# Side-chain replacements in a nanobody modelled against a DUF2750 protein

A binder for this site has to reconcile charged and nonpolar chemistry within a small area. The target, a DUF2750 domain-containing protein from Saccharospirillaceae, presents an acidic, glycine-rich loop, strands bearing nonpolar side chains, and a helical segment in which an arginine adjoins a tryptophan. The binder is a 126-residue nanobody (VHH). All structures and effects on binding described here are model predictions, and none has been measured.

Target sequence: MTNPMTADEQQAIVQLSAEERFEYFLEQAVATGCVWTLRGDDGGVLMSAEGKECMPVWPSEAFAATWAVDDWADCAPFMIDLDAWMQRWLPGMQTDGLSVVVFPDDAEEGLVLRPKELKKAMQETQQG

Starting nanobody: QVQLVESGGGPVEAGGSLRLSCAASGRILIMFLLAWFRQAPGKEREFLSVLDPFLGDTSIADSVKGRFTMSRDPAKITVYLQMNGLKPEDTAVYYCAAGLMESDELSITESEVRDWGQGTQVTVSS

Predicted structure:
Amino acid sequence: MTNPMTADEQQAIVQLSAEERFEYFLEQAVATGCVWTLRGDDGGVLMSAEGKECMPVWPSEAFAATWAVDDWADCAPFMIDLDAWMQRWLPGMQTDGLSVVVFPDDAEEGLVLRPKELKKAMQETQQG
Amino acid sequence: QVQLVESGGGPVEAGGSLRLSCAASGRILIMFLLAWFRQAPGKEREFLSVLDPFLGDTSIADSVKGRFTMSRDPAKITVYLQMNGLKPEDTAVYYCAAGLMESDELSITESEVRDWGQGTQVTVSS
């Protein structure tokens, strides 16, 4: 169905602002019906951002895979279905005090949202 | 590496109840699952239930649905198997197990288990 994104196209998206990457993530997650994160041998990857433990998410396998290098070379992309994300993961993360960092860039910077805020944004994207 | 210690097994009369406990220690992160299996004499290990200790969700095998319930103590990484309406065919060694979630489904197979407890014997007399 899809034409794979070229390396130049991927690089252009990575160079977007955190806010632009957030909007791209919302569009892609709803369009593809899933989100991507990283999993290592000891479980899901967590990043420190804004003084909080955050689960990172990416809009595609390819973007998540770029992080499976260096200290994270033993990690692999892990797909979460959008229905499971919305119904199990975000509510559970809210209860446990985890936040989400969306599409972090090379400097590990991205918008950090509480799960309830991200769920609302994704629901609005599904409606719009 | 997660260390698992089961307790609560023993003899019980048919129709009775037992509550098994599994104390988990070590670092448990998101996507790590805890489960109960059992092995009756002369049979292969049978999956009973799985719980995500981080998100709190559970799933239970059809063969024991309605009689067995899995739960957790959120203050400690301790999971429980409440067994009601016990039958002689429930006689088995019950094992706590830990493994890594392989998909976004709440499931774990015996081959995906990384750490097993020592097992606790449940013996149901008629």

Residues are numbered sequentially along each chain, without an antibody numbering scheme. Target residues are labelled as such, and all others belong to the nanobody. Each variant is built on and compared with the current lead, which is initially the starting design.

## CDR1 and CDR2 at the acidic loop and helix

The first variant carries F54->W in CDR2, where the phenylalanine lies against target D96. Given this replacement, the model would expect diminished binding. No reliable pose emerges for the variant, so its contacts cannot be read. The larger indole ring may be hard to accommodate beside the target helix.

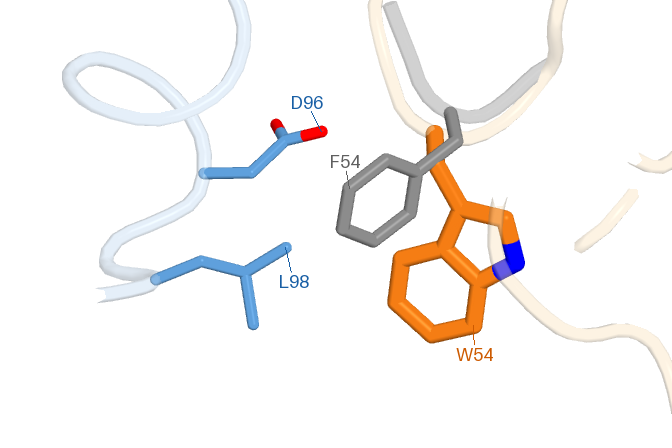
The F54->W replacement is shown with target D96 and L98; in the close-ups, the old side chain is gray, the new one orange and target residues blue. These views use one predicted model apiece and draw its polar contacts as dashes; some don't hold up in repeat predictions, and the text doesn't count them.

The next variant combines L29->R in CDR1 with F54->M. L29 rests on target D42 in the acidic loop, and F54 on target D96. For binding to the target, the pair is predicted to be strongly detrimental, and the model cannot settle on a bound arrangement. Arginine might be expected to pair with the aspartate, but any such benefit fails to offset the cost, which cannot be assigned to either replacement alone.

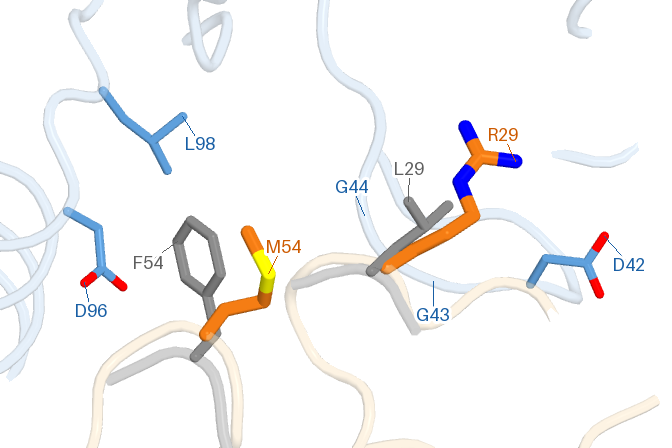
L29->R and F54->M are shown with target D42, G43, G44, D96 and L98.

I30->F and L55->R are also tested together. I30 forms a backbone-to-backbone hydrogen bond with target G44 and contacts target G44 and M55, while the nanobody's L55 lies on target W89 and G92. The combination is likely a major setback for predicted binding, and it yields no dependable pose. Placing a charge on the nonpolar face of the helix is a plausible cause, although this variant cannot separate that from the added bulk at position 30.

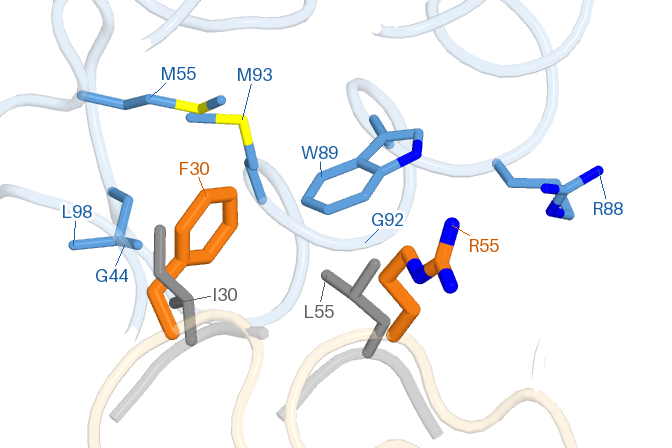
I30->F and L55->R are shown with target G44, M55, R88, W89, G92, M93 and L98.

L55->Y changes only the leucine that covers target W89 and G92. In our computational screen, this replacement is predicted to weaken binding, and the nanobody's placement becomes uncertain. A glycine in a helix leaves a shallow hollow, which may suit leucine better than a long, rigid ring with a polar tip. The starting design remains the current lead.

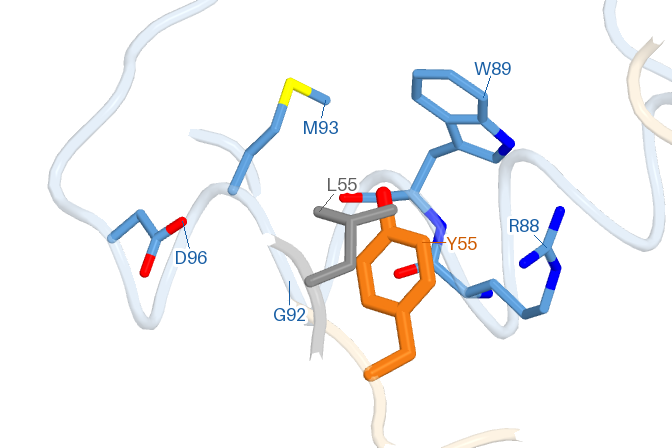
L55->Y is shown with target R88, W89, G92, M93 and D96.

## CDR3 and the flank of CDR1

One variant pairs D104->G with R114->K, both in CDR3. D104 contacts target I80, hydrogen-bonds to the backbone of target D81, and uses its own backbone to bond with target R88. R114 hydrogen-bonds to the backbone of target D41. Given these replacements, the model would expect improved binding, and both enter the current lead.

G104 gives up the contacts with target I80 and D81, but its backbone now bonds to target W89 as well as R88. K114 only grazes target D41. Elsewhere, I30 trades target M55 for target W89, and E105 comes close to the like-charged target D81. Removing the aspartate may let CDR3 seat better beside an acidic residue, though the contribution of each replacement is unresolved.

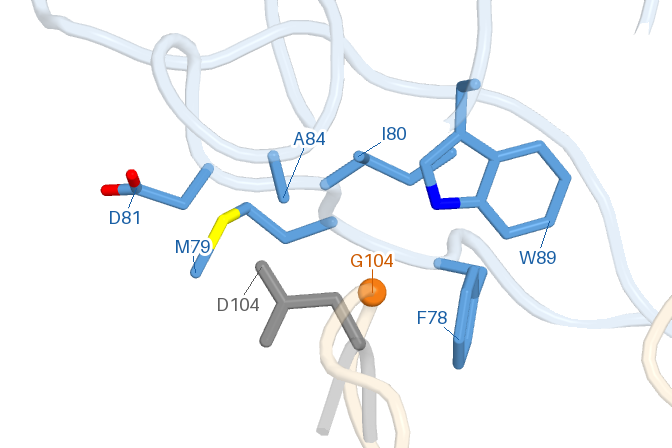
D104->G is shown with target F78, M79, I80, D81, A84 and W89.

L106->I swaps the leucine lying against target R88 for its isomer. For binding to the target, the replacement is predicted to be detrimental. I106 scarcely reaches the arginine, and the salt bridge from D52 to target R88 disappears. The I30 contact and the G104 backbone hydrogen bond with target W89 are also lost. Isoleucine branches closer to the backbone, so it may give poorer support to the arginine and to the interactions around it.

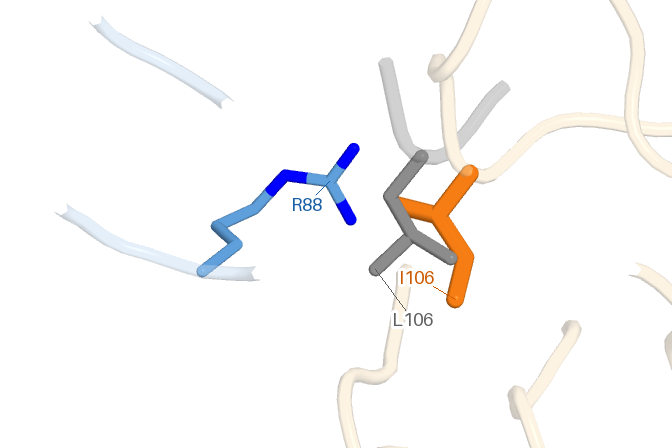
L106->I is shown with target R88.

R27->N alters a CDR1 residue that has no persistent contact with the target. This replacement is likely a large improvement in predicted binding, and it is carried forward. N27 makes no lasting contact either, so the interface does not explain the gain. An indirect effect on the conformation of CDR1 is possible but conjectural.

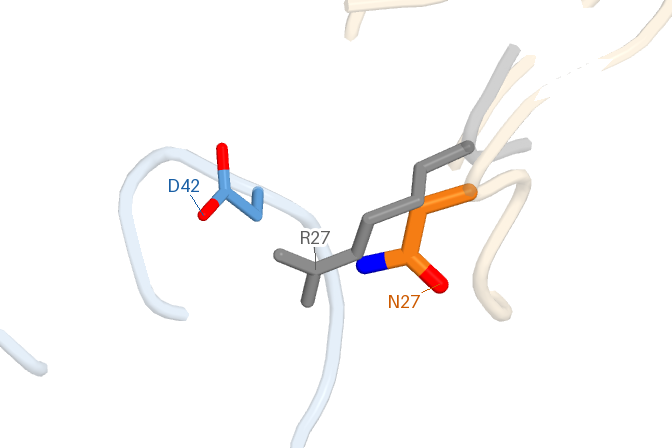
R27->N is shown with target D42.

## The surroundings of target R88 and W89

D52->E lengthens a CDR2 side chain that forms a salt bridge with target R88. In our computational screen, it is predicted to weaken binding sharply, leaving no trustworthy pose. Because the charge is unchanged, geometry is the likelier cause. An extra methylene may move the carboxylate out of register with the arginine or crowd its neighbours.

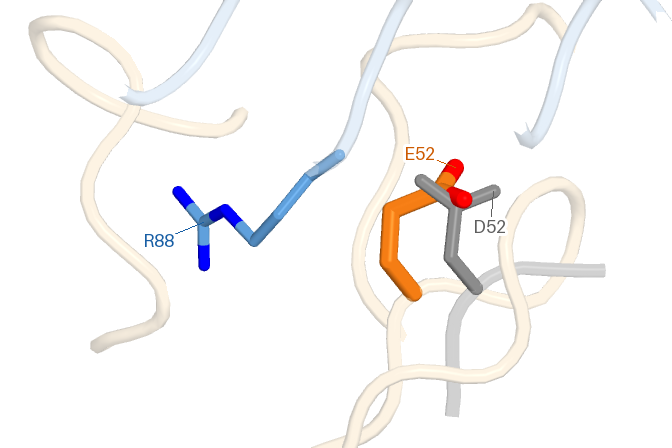
D52->E is shown with target R88.

F32->H is combined with M101->W. F32 lies against target D42 and G43, while M101 contacts target F78 and W89 and hydrogen-bonds through its backbone to target R39. Given this pair, the model would expect greatly diminished binding, and it cannot place the nanobody with confidence. Tryptophan may be too bulky for a space that flexible methionine fills, or histidine too polar to substitute for phenylalanine. Either or both could be responsible.

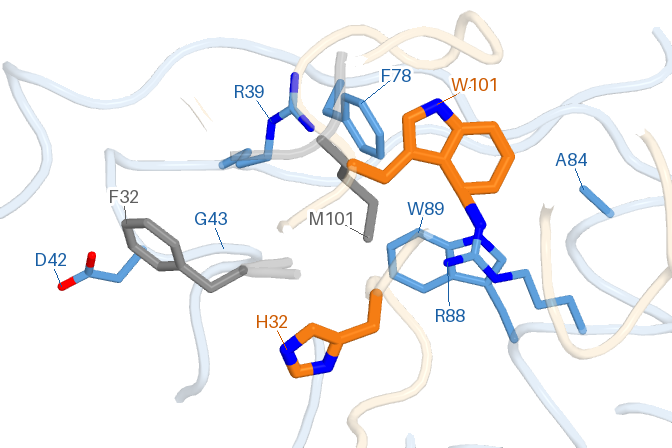
M101->W and F32->H are shown with target R39, D42, G43, F78, A84, R88 and W89.

L33->W and F54->Y enlarge residues that make only glancing contact in the current lead, L33 with target R88 and F54 with target G92 and D96. For binding to the target, the combination is predicted to be strongly detrimental, and no reliable complex results. The effects cannot be separated, but they suggest that light contact need not mean room for a larger side chain.

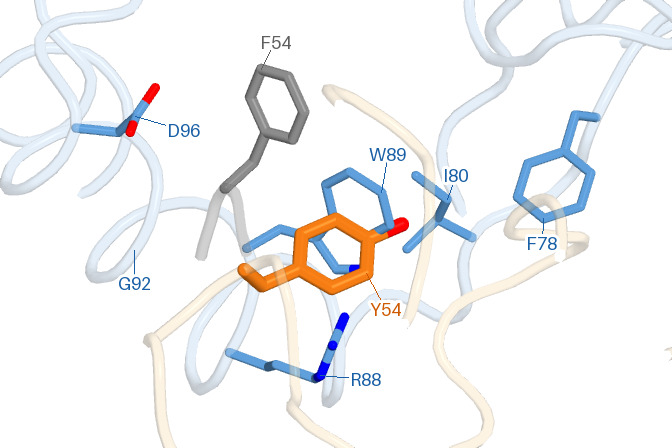
F54->Y is shown with target F78, I80, R88, W89, G92 and D96, with the variant laid onto the earlier design's pose.

L55->E introduces an acid where leucine now spans target R88, W89, G92 and M93. This replacement is likely a severe setback for predicted binding, with no well-defined pose. Despite the nearby arginine, the surface is largely nonpolar, and covering it with a carboxylate probably carries a desolvation cost. Together with the tyrosine and arginine variants, this points to a preference for a compact hydrophobic side chain.

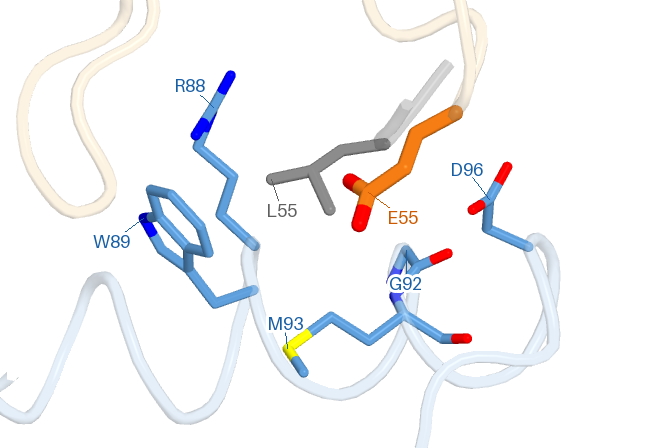
L55->E is shown with target R88, W89, G92, M93 and D96, with the variant laid onto the earlier design's pose.

D57->E extends another aspartate that lies against target R88 and forms a salt bridge with it. In our computational screen, the replacement is predicted to weaken binding substantially. E57 retains the contact and the salt bridge, but target R88 loses its bridge to D52 and its packing with L55 and L106. The longer acid may hold the arginine in a position that its other partners cannot reach.

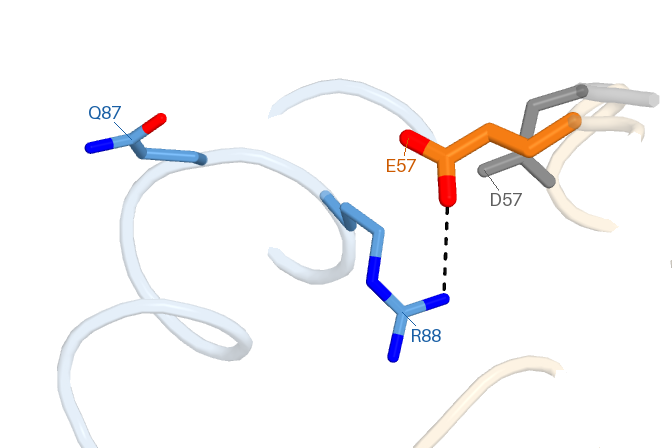
D57->E is shown with target Q87 and R88.

## The hydrophobic patch and its rim

I30->F is now tested alone. In the current lead, I30 contacts target G44, L46 and W89 and shares a backbone hydrogen bond with target G44. Given this replacement, the model would expect improved binding, and F30 joins the lead. The phenylalanine keeps those interactions and also reaches target M55 and L98, apparently filling the nonpolar patch more completely. This implicates L55->R in the earlier paired variant, although the background sequence has since changed.

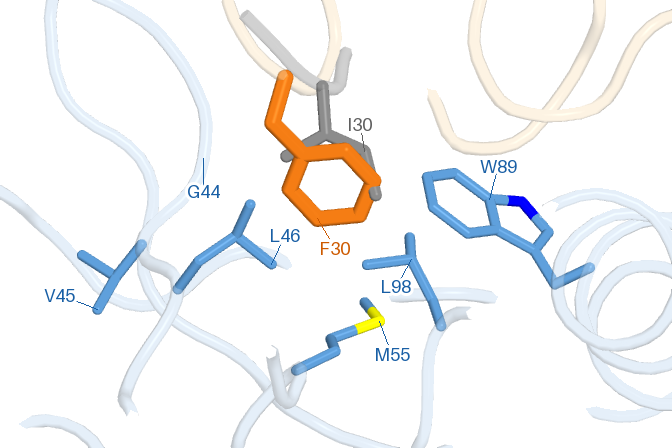
I30->F is shown with target G44, V45, L46, M55, W89 and L98.

S103->Y puts a ring on a CDR3 position where serine only brushes target F78. For binding to the target, it is predicted to be detrimental. Y103 makes just marginal contact with target F78 and M79, so the added bulk appears to gain little packing. The contacts do not otherwise account for the decline.

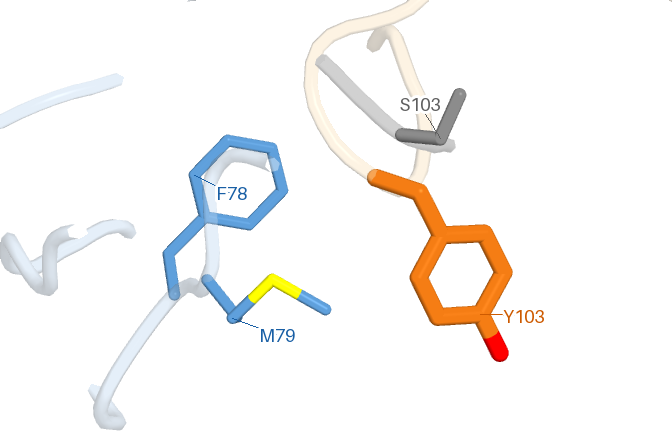
S103->Y is shown with target F78 and M79.

G104->S restores a side chain to the residue whose backbone bonds with target R88 and W89. The replacement is likely a wash for predicted binding, and the lead keeps glycine. S104 preserves the backbone bonds and recovers both the contact with target I80 and the hydrogen bond to the backbone of target D81. Since these additions bring no clear gain, a small, uncharged residue with a well-placed backbone may be all that is needed here.

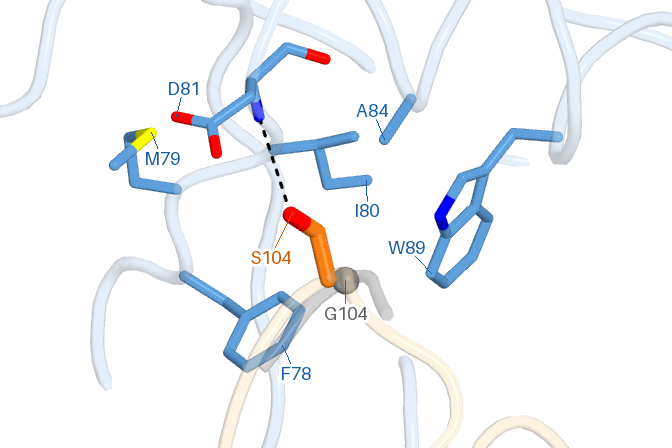
G104->S is shown with target F78, M79, I80, D81, A84 and W89.

F54->P replaces a phenylalanine that lightly touches target G92, D96 and L98. In our computational screen, it is predicted to weaken binding severely, and no credible pose is found. Proline removes the aromatic ring and restricts the backbone. As every variant altered at this position fares worse, phenylalanine may help to shape CDR2 in a way that its sparse contacts do not reveal.

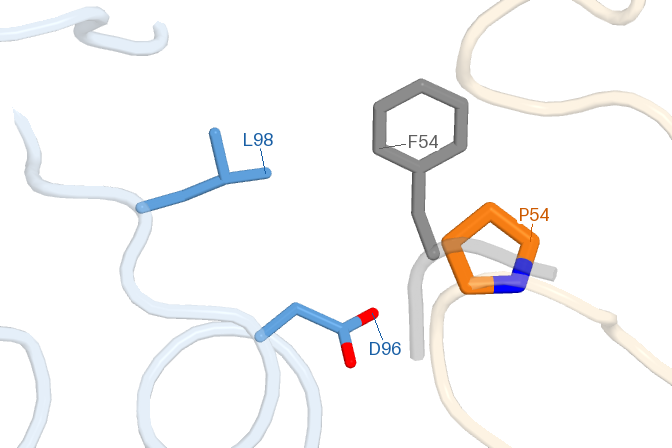
F54->P is shown with target D96 and L98.

## What the target asks of a binder

The best design overall carries R27->N, I30->F, D104->G and R114->K. It is predicted to bind far better than the starting nanobody, and its interface is modelled with confidence.

Final nanobody: QVQLVESGGGPVEAGGSLRLSCAASGNILFMFLLAWFRQAPGKEREFLSVLDPFLGDTSIADSVKGRFTMSRDPAKITVYLQMNGLKPEDTAVYYCAAGLMESGELSITESEVKDWGQGTQVTVSS

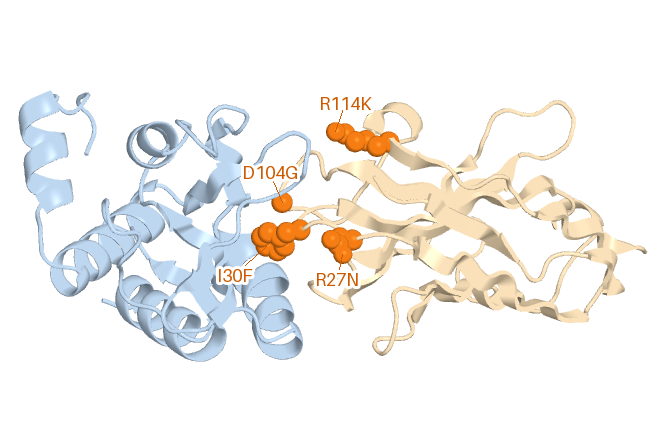
The whole final complex is shown with the target in pale blue, the binder in pale orange and the side chains that differ from the start as orange spheres.

The predictions favor closely fitted hydrophobic side chains around target W89. Phenylalanine suits position 30, where it spans target L46, M55, W89 and L98 while its backbone bonds to target G44, and leucine suits position 55 against the helix. M31 and M101 contact target F78 and W89, and L29, F32 and L100 line the acidic loop, although none of these is tested individually.

At target R88, the models favor short acids at positions 52 and 57, supported by leucine at 106 and by the backbone of a small, neutral residue at 104. Away from the closest contacts, they favor retaining phenylalanine at 54 and, for reasons that remain unclear, asparagine over arginine at 27.

The changes to avoid, by these predictions, are charge or a bulky ring at 55, longer acids at 52 and 57, isoleucine at 106, and larger rings at rim positions such as 54 and 103. Around target R88 in particular, keeping the same charge or hydrophobicity is not enough, and the length and branching of the side chain appear to matter as well.